# Side-chain changes in a nanobody designed against proteasome assembly chaperone 3

The target was proteasome assembly chaperone 3 from Sphaeropleales: MSTASSSIPAGFPVAVKSVAVDIDGLATDIIINTYLDAIVLIASQLGTMGTIIQAKQDATFEGKTTFSTSVLVGKRDEPLLTVAARQLVEHANSKGITKPLLCCLAFKEHTLETVKQLLAVVKEQQLL

The starting binder was a 119-residue nanobody: QVQLVESGGGLVQAGGSLRLSCAASGSISGIILTGWYRQAPGKQRELVAAITDGGKPDYADSVKGRFTISRDNAKNTVYLQMNSLKPGDTAVYYCNLQQPKSEENYYYWGQGTQVTVSS

Co-folded model of the target and the binder:
């Protein structure tokens, strides 16, 4: 049964998953919003959007799946955040997801343990 | 355009040491991060040590105090000194390099080198 607006392309419903966890001893909100053409992942300890990083699958390297990241908002001198975004999109791809991932990451400190714990939560809670 | 060659893996007894090397060649200007990952059988790949272009290292808690990452810019080589090795450190170790080009950061992987720690 079509809706009253069936002649206009309807976006898919936003699928939303969220958890509140402690990462490195700090309360962290993780929110995953799924859209037709992208996934938005927010991980915030600061109540702000933080650094915004696009992570996507590339199709160009000798038949092997590769991934790249782009800092869209924020400083480019935070390479551990780009590592987090890269690992998140790689994990999503291992689950069959080929959409680009927009990662909004706002941690008090950007350390290797922060990256590790974020990845562990996403995997353990099956958020992607 | 970028090739990474790991070396230095092998078999070592618990308590021993190994030094891994990751030599980068090709179009290697502008590297911003080099990292060592490991993957044990049946486990997912994990980042254990990383070093920025400016030489700032960081480590996973499981290896802090035992592993040291360093960079020789003249040789375009990153090292992982692994001391006080435990059987739990047994894994294939991979070097990974992050390089920005234009508006994107690209990642390159080596083929891996096996580290086996016997008790």
């Amino acid at each position: 049964m079509s809706t009253a607006s069936s002649s206009i392309p309807a976006g898919f419903p936003v699928a939303v998953k969220s958890v509140a966890v402690d990462i490195d001893g700090l309360a962290t909100d993780i929110i995953i919003n799924t859209y037709l053409d992208a996934i938005v992942l927010i991980a915030s300890q600061l109540g702000t959007m933080g650094t915004i990083i696009q992570a996507k699958q590339d199709a160009t390297f000798e038949g092997k799946t590769t991934f790249s990241t782009s800092v869209l908002v924020g400083k480019r001198d935070e390479p551990l955040l780009t590592v987090a975004a890269r690992q998140l999109v790689e994990h999503a791809n291992s689950k069959g997801i080929t959409k680009p991932l927009l990662c909004c990451l706002a941690f008090k400190e950007h350390t290797l343990e922060t990256v590790k714990q974020l990845l562990a939560v996403v995997k353990e809670q099956q958020l992607l | 355009q970028v090739q990474l060659v790991e070396s230095g893996g092998g078999l070592v007894q618990a308590g021993g040491s190994l030094r891994l090397s990751c030599a980068a060649s090709g179009s290697i200007s502008g590297i911003i991060l080099t990292g060592w990952y490991r993957q044990a059988p049946g486990k997912q790949r994990e980042l254990v040590a990383a070093i920025t272009d400016g030489g700032k290292p960081d480590y996973a808690d499981s290896v802090k105090g035992r592993f040291t990452i360093s960079r020789d810019n003249a040789k375009n080589t990153v090292y992982l000194q692994m001391n006080s090795l435990k059987p739990g450190d047994t894994a294939v170790y991979y070097c990974n390099l992050q390089q920005p080009k234009s508006e994107e950061n690209y990642y390159y992987w080596g083929q891996g080198t096996q580290v086996t720690v016997s008790s």

The site spanned a target strand (Phe67 to Ser70), a helix (Pro79 to Glu90) and a second helical patch (Leu112 to Lys123). Initially, the binder's CDR1 rested on Pro79, CDR3 reached the strand and first helix, and CDR2 and the framework met the second patch. Residues are numbered sequentially along each chain, not by an antibody scheme.

All structures and binding effects described here were computed, and none was measured. Each candidate was made from, and compared with, the best design so far, termed the incumbent.

## The binder's loops along the strand and first helix

The first candidate combined Thr52Phe in CDR2 with Ser102Thr in CDR3 and was a poorer predicted binder. Thr52 had made no lasting contact, and Ser102 only grazed the target's Arg76. The candidate could not be placed reliably on the target, so neither the cause nor the responsible change was identifiable.

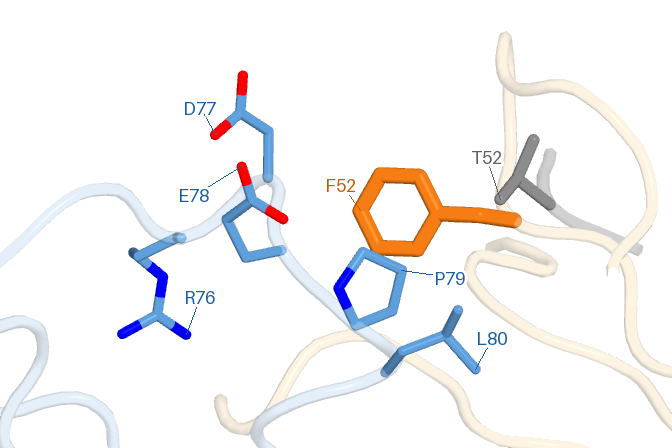
Thr52Phe, laid onto the earlier pose near target Arg76 to Leu80, with the old side chain gray, the new one orange and target residues blue. Each close-up shows one of several predicted models, with close polar atoms joined by dashes; the text goes by what most predictions agree on, which may be fewer bonds.

Gln98Glu, in CDR3, brought a large predicted gain and became the incumbent. Glutamate kept glutamine's hydrogen bond to the target's Thr82. Elsewhere, the binder's Tyr37 and Asn96 formed hydrogen bonds to target Arg86 and its Leu33 reached Leu80, although its Asn105 lost a hydrogen bond to Thr69. A negative charge plausibly suited the surroundings of Arg86, even without a direct salt bridge.

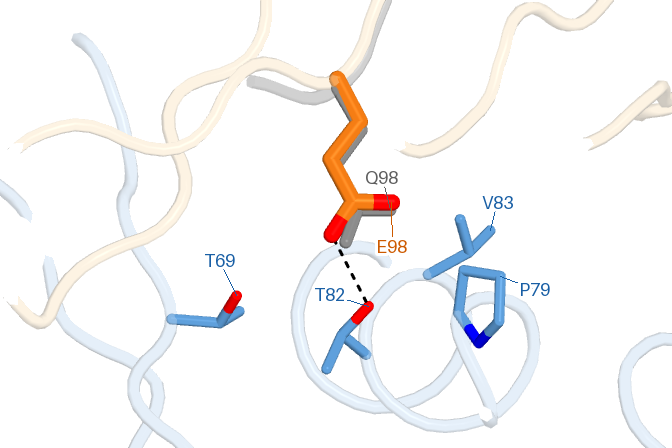
Gln98Glu with target Thr69, Pro79, Thr82 and Val83.

With Tyr106Glu, also in CDR3, predicted binding was greatly reduced. The tyrosine had lain against the target's Ser68, whereas glutamate gave up that packing and brought its charge close to the target's Asp58. Binder contacts with Pro79, Leu80 and Thr82 also lapsed, suggesting that repulsion and the missing ring unsettled the wider interface.

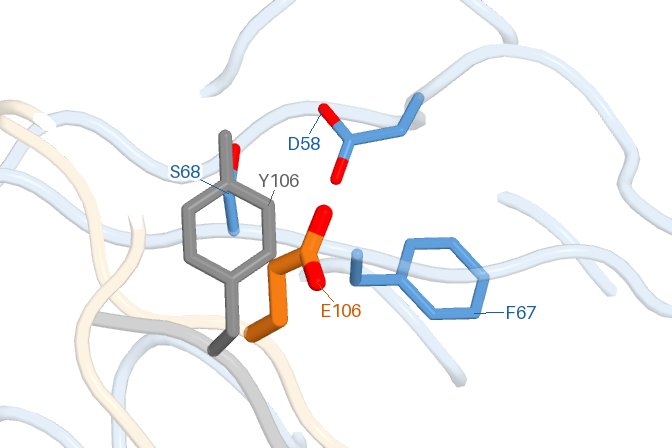
Tyr106Glu with target Asp58, Phe67 and Ser68.

The CDR1 change Ile32Leu ranked far higher and was carried forward. Isoleucine had packed against the target's Pro79, but leucine only brushed it, and some CDR3 contacts with Ser68, Ser70 and Thr82 disappeared. These contacts did not explain the gain, though removing a β-branched side chain may have eased the loop's conformation.

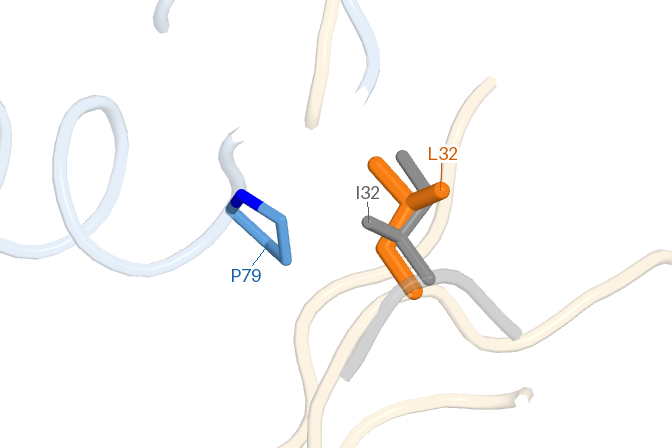
Ile32Leu beside target Pro79.

Next door, Leu33Asp produced a large predicted loss. Leucine had covered the target's Pro79 and Leu80, and with aspartate no dependable binding arrangement emerged. A carboxylate on this nonpolar patch would probably shed water without finding a compensating partner.

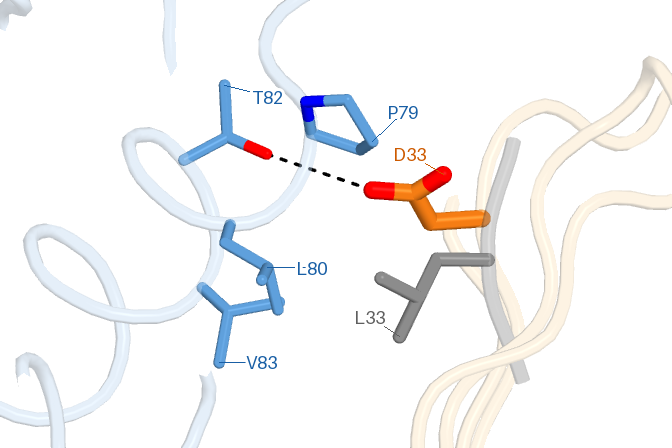
Leu33Asp with target Pro79, Leu80, Thr82 and Val83.

## CDR2 and the margins of the site

Gly54Lys in CDR2, together with Pro100Asn in CDR3, improved predicted binding, and this candidate became the incumbent. Neither position touched the target consistently, before or after. The binder's Glu104 no longer sat near the like-charged target Asp58, but its Asn96 lost the hydrogen bond to Arg86. The benefit was presumably indirect and could not be assigned to either change.

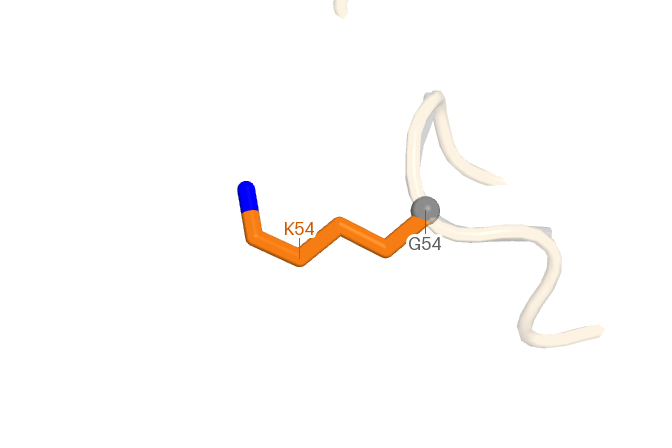
Gly54Lys, with no target residue close enough to be drawn.

Asp58Val, in the binder's CDR2, made a much poorer predicted binder. The aspartate had packed against target Thr111 and Leu112 and hydrogen-bonded to the Leu112 backbone. Valine touched Leu80 and Leu112 but could not supply that bond, and the framework's Leu47 and Ala60 lost contact with target Lys116. Nonpolar packing apparently could not replace the polar anchor.

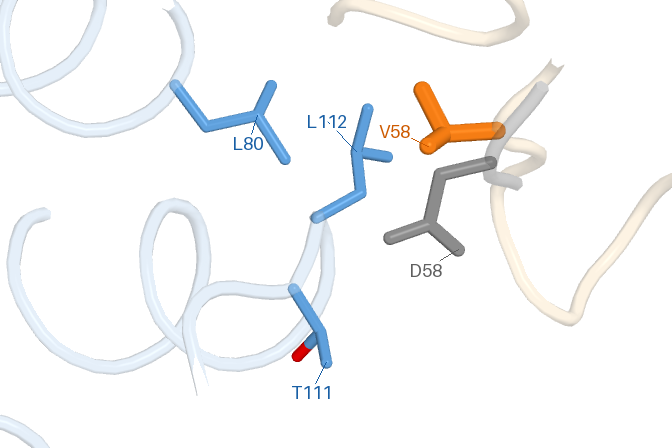
Binder Asp58Val with target Leu80, Thr111 and Leu112.

## CDR3 at the strand, and the contacts beside Pro79 and Leu112

Tyr107Ile, in CDR3, ranked far lower. In the incumbent, tyrosine bridged strand and helix, packing against target Ser68, Thr69 and Arg86 and hydrogen-bonding to Thr69 and the Thr82 backbone. Isoleucine, shorter and lacking a hydroxyl, reached only Arg86. That arginine gained a salt bridge to the binder's Glu98 but lost its hydrogen bond to Tyr37.

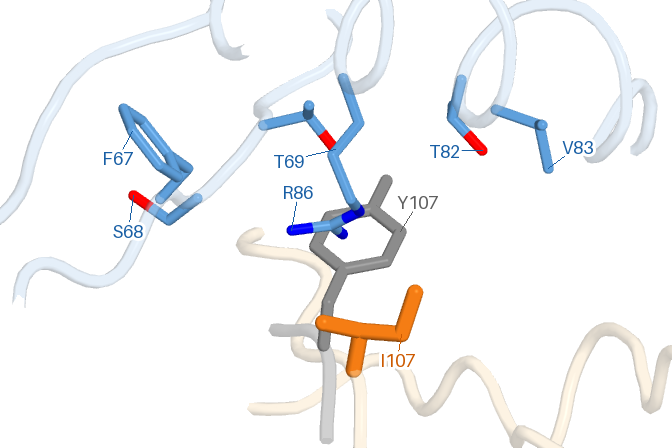
Tyr107Ile with target Phe67 to Thr69, Thr82, Val83 and Arg86.

Leu32Asn left predicted binding essentially unchanged, and the incumbent stood. Like leucine, asparagine merely skimmed the target's Pro79, suggesting that this CDR1 position did not need to be hydrophobic.

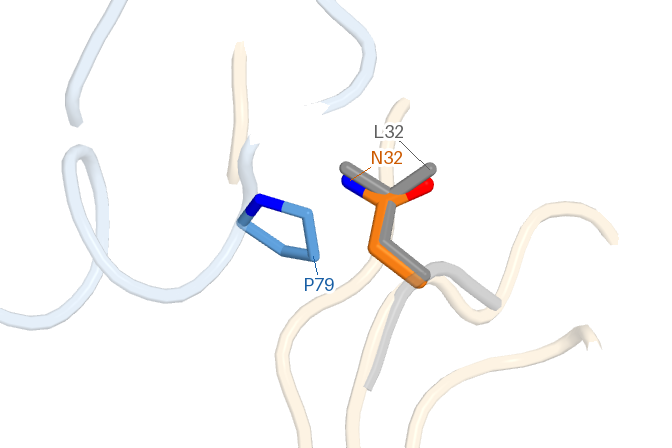
Leu32Asn beside target Pro79.

Pairing Leu32Lys with Asp58Ala gave a predicted loss. Lysine only grazed target Asp77 and Pro79, while alanine kept the packing on Leu112 but lost the hydrogen bond to its backbone and the contact with Thr111. That missing bond was a plausible cause, as with valine, although the two changes were not separated.

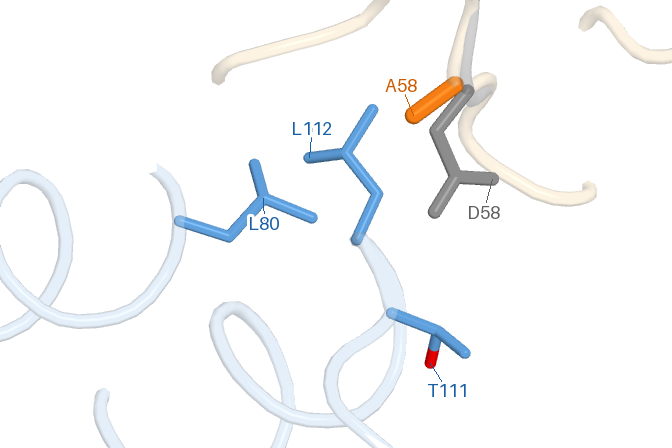
Binder Asp58Ala with target Leu80, Thr111 and Leu112.

The CDR3 change Glu103Asn ranked level with the incumbent and was not adopted. Either residue made only glancing contact with the target's Ser70, so the charge here seemed to matter little.

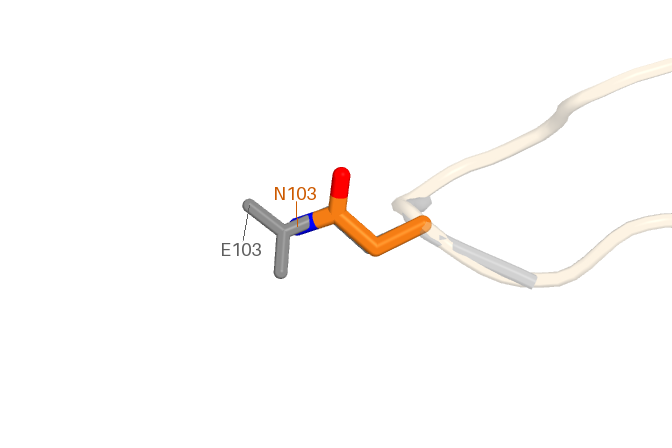
Glu103Asn, with no target residue near enough to appear.

Predicted binding was reduced by Asn105Asp. Aspartate preserved this CDR3 position's packing and hydrogen bonding with target Thr69, including the pairing of their backbones. Elsewhere, hydrogen bonds to Arg86 and Ser70 appeared and one to Lys116 vanished. The contacts offered no clear explanation, though a further charge in an already acidic loop may have been costly.

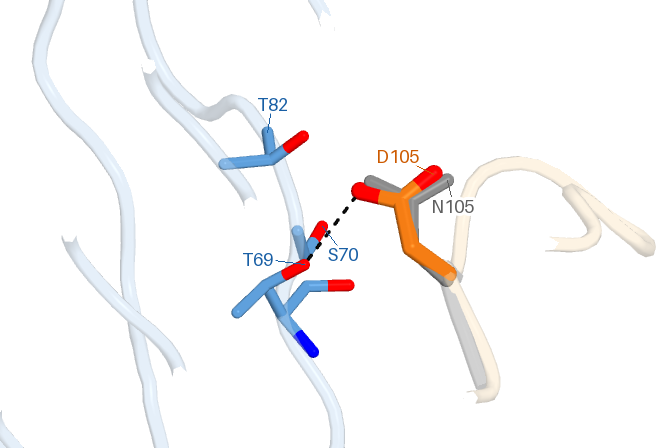
Asn105Asp with target Thr69, Ser70 and Thr82.

## The aromatic pair of CDR3

Tyr106Arg with Tyr107Gln caused a large predicted loss. Arg106 left the target's Ser68 and barely reached Arg86, while Gln107 packed against Arg86 alone. New contacts from the binder's Glu98 to Arg86 and Asn105 to Thr82 evidently did not compensate, and framework contacts thinned. The share of each change remained unresolved.

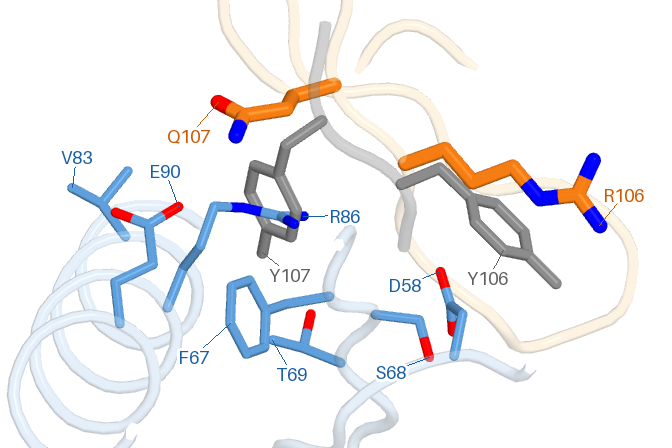
Tyr106Arg and Tyr107Gln with target Asp58, Phe67 to Thr69, Val83, Arg86 and Glu90.

Tyr106Phe was neither a better nor a poorer predicted binder, so tyrosine stayed. Phenylalanine retained the packing on target Ser68, while the binder's Glu104 gained a hydrogen bond to that serine but approached the like-charged target Asp58. Set beside the glutamate result, this suggested that the ring mattered and its hydroxyl did not.

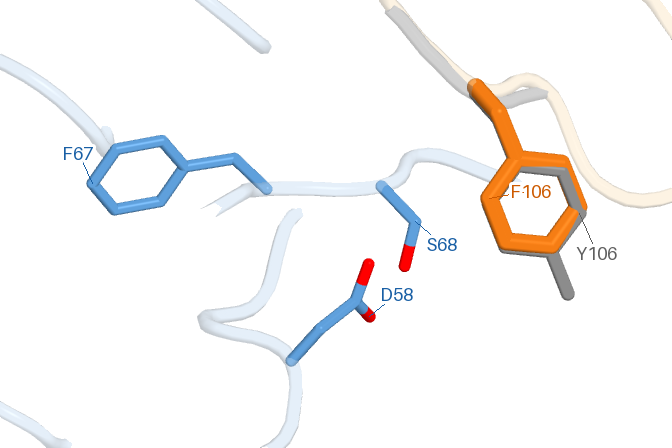
Tyr106Phe with target Asp58, Phe67 and Ser68.

The candidate carrying Leu32Gln and Tyr107Asn ranked lower. Gln32 lightly touched target Arg76 and Pro79, and Asn107 kept only the packing on Arg86. The binder's Glu98 exchanged its hydrogen bond to Thr82 for contact with Val83 and a salt bridge to Arg86. Since position 32 had tolerated asparagine, the missing tyrosine was the likelier, though unproven, cause.

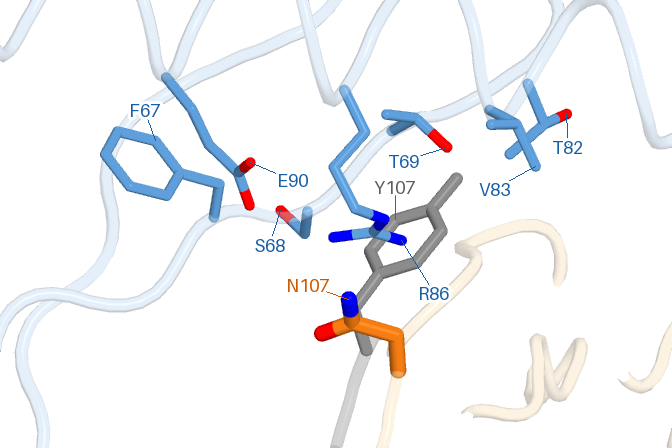
Tyr107Asn with target Phe67 to Thr69, Thr82, Val83, Arg86 and Glu90.

Tyr107Asp reduced predicted binding. Aspartate formed a salt bridge with target Arg86, as did the binder's Glu98, but it lay near the like-charged Glu90 and abandoned Ser68, Thr69 and Thr82. Charge pairing may explain why the loss was smaller than with isoleucine, yet it did not replace the tyrosine's reach.

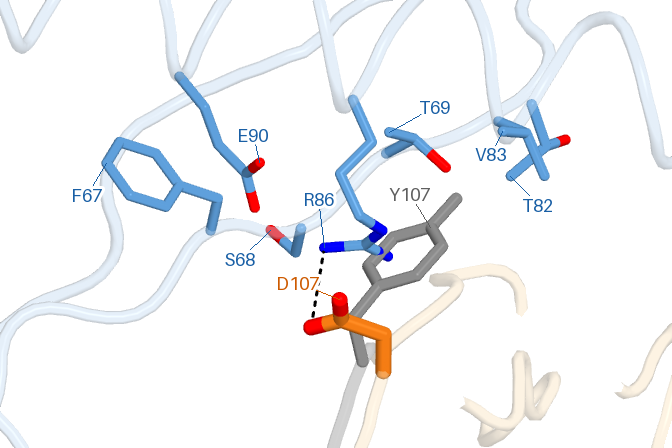
Tyr107Asp with target Phe67 to Thr69, Thr82, Val83, Arg86 and Glu90.

## The interface as a whole

The best design carried Ile32Leu, Gly54Lys, Gln98Glu and Pro100Asn. It was a far better predicted binder than the starting nanobody, and its interface was modelled with confidence.

Its sequence was: QVQLVESGGGLVQAGGSLRLSCAASGSISGILLTGWYRQAPGKQRELVAAITDKGKPDYADSVKGRFTISRDNAKNTVYLQMNSLKPGDTAVYYCNLEQNKSEENYYYWGQGTQVTVSS

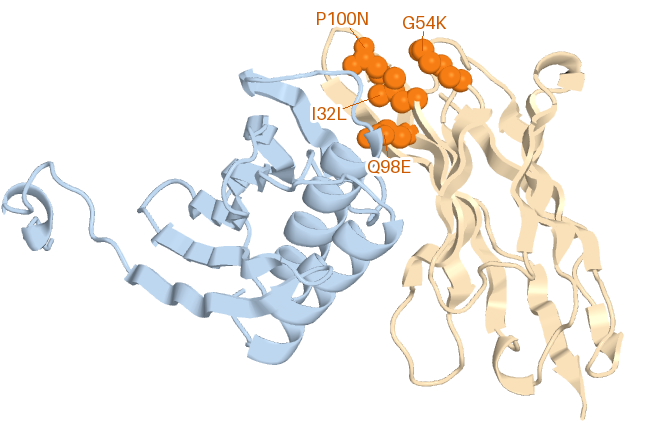
The final complex, with the target pale blue, the binder pale orange and the side chains that differ from the start as orange spheres.

The predictions favored a binder with a nonpolar leucine at 33 over target Pro79, Leu80 and Val83, an aspartate at 58 bonding to the Leu112 backbone, and a glutamate at 98 beside Thr82 and near Arg86. Along the strand, they favored an aromatic ring at 106 against Ser68, neutral asparagine at 105 on Thr69, and a tyrosine at 107 reaching across to the helix. Framework contacts with target Arg86, Leu112, Glu113, Lys116 and Lys123, and Glu104's salt bridge to Lys56, completed the modelled interface but were not varied directly.

Binder positions 32 and 103 tolerated asparagine, although leucine was preferred to isoleucine at 32, and Lys54 and Asn100 were supported only as a pair. The predictions argued against acidic residues at 33, 105 or 106, against nonpolar replacements for the binder's Asp58, and against shorter, nonaromatic side chains at 107, even one that paired with Arg86.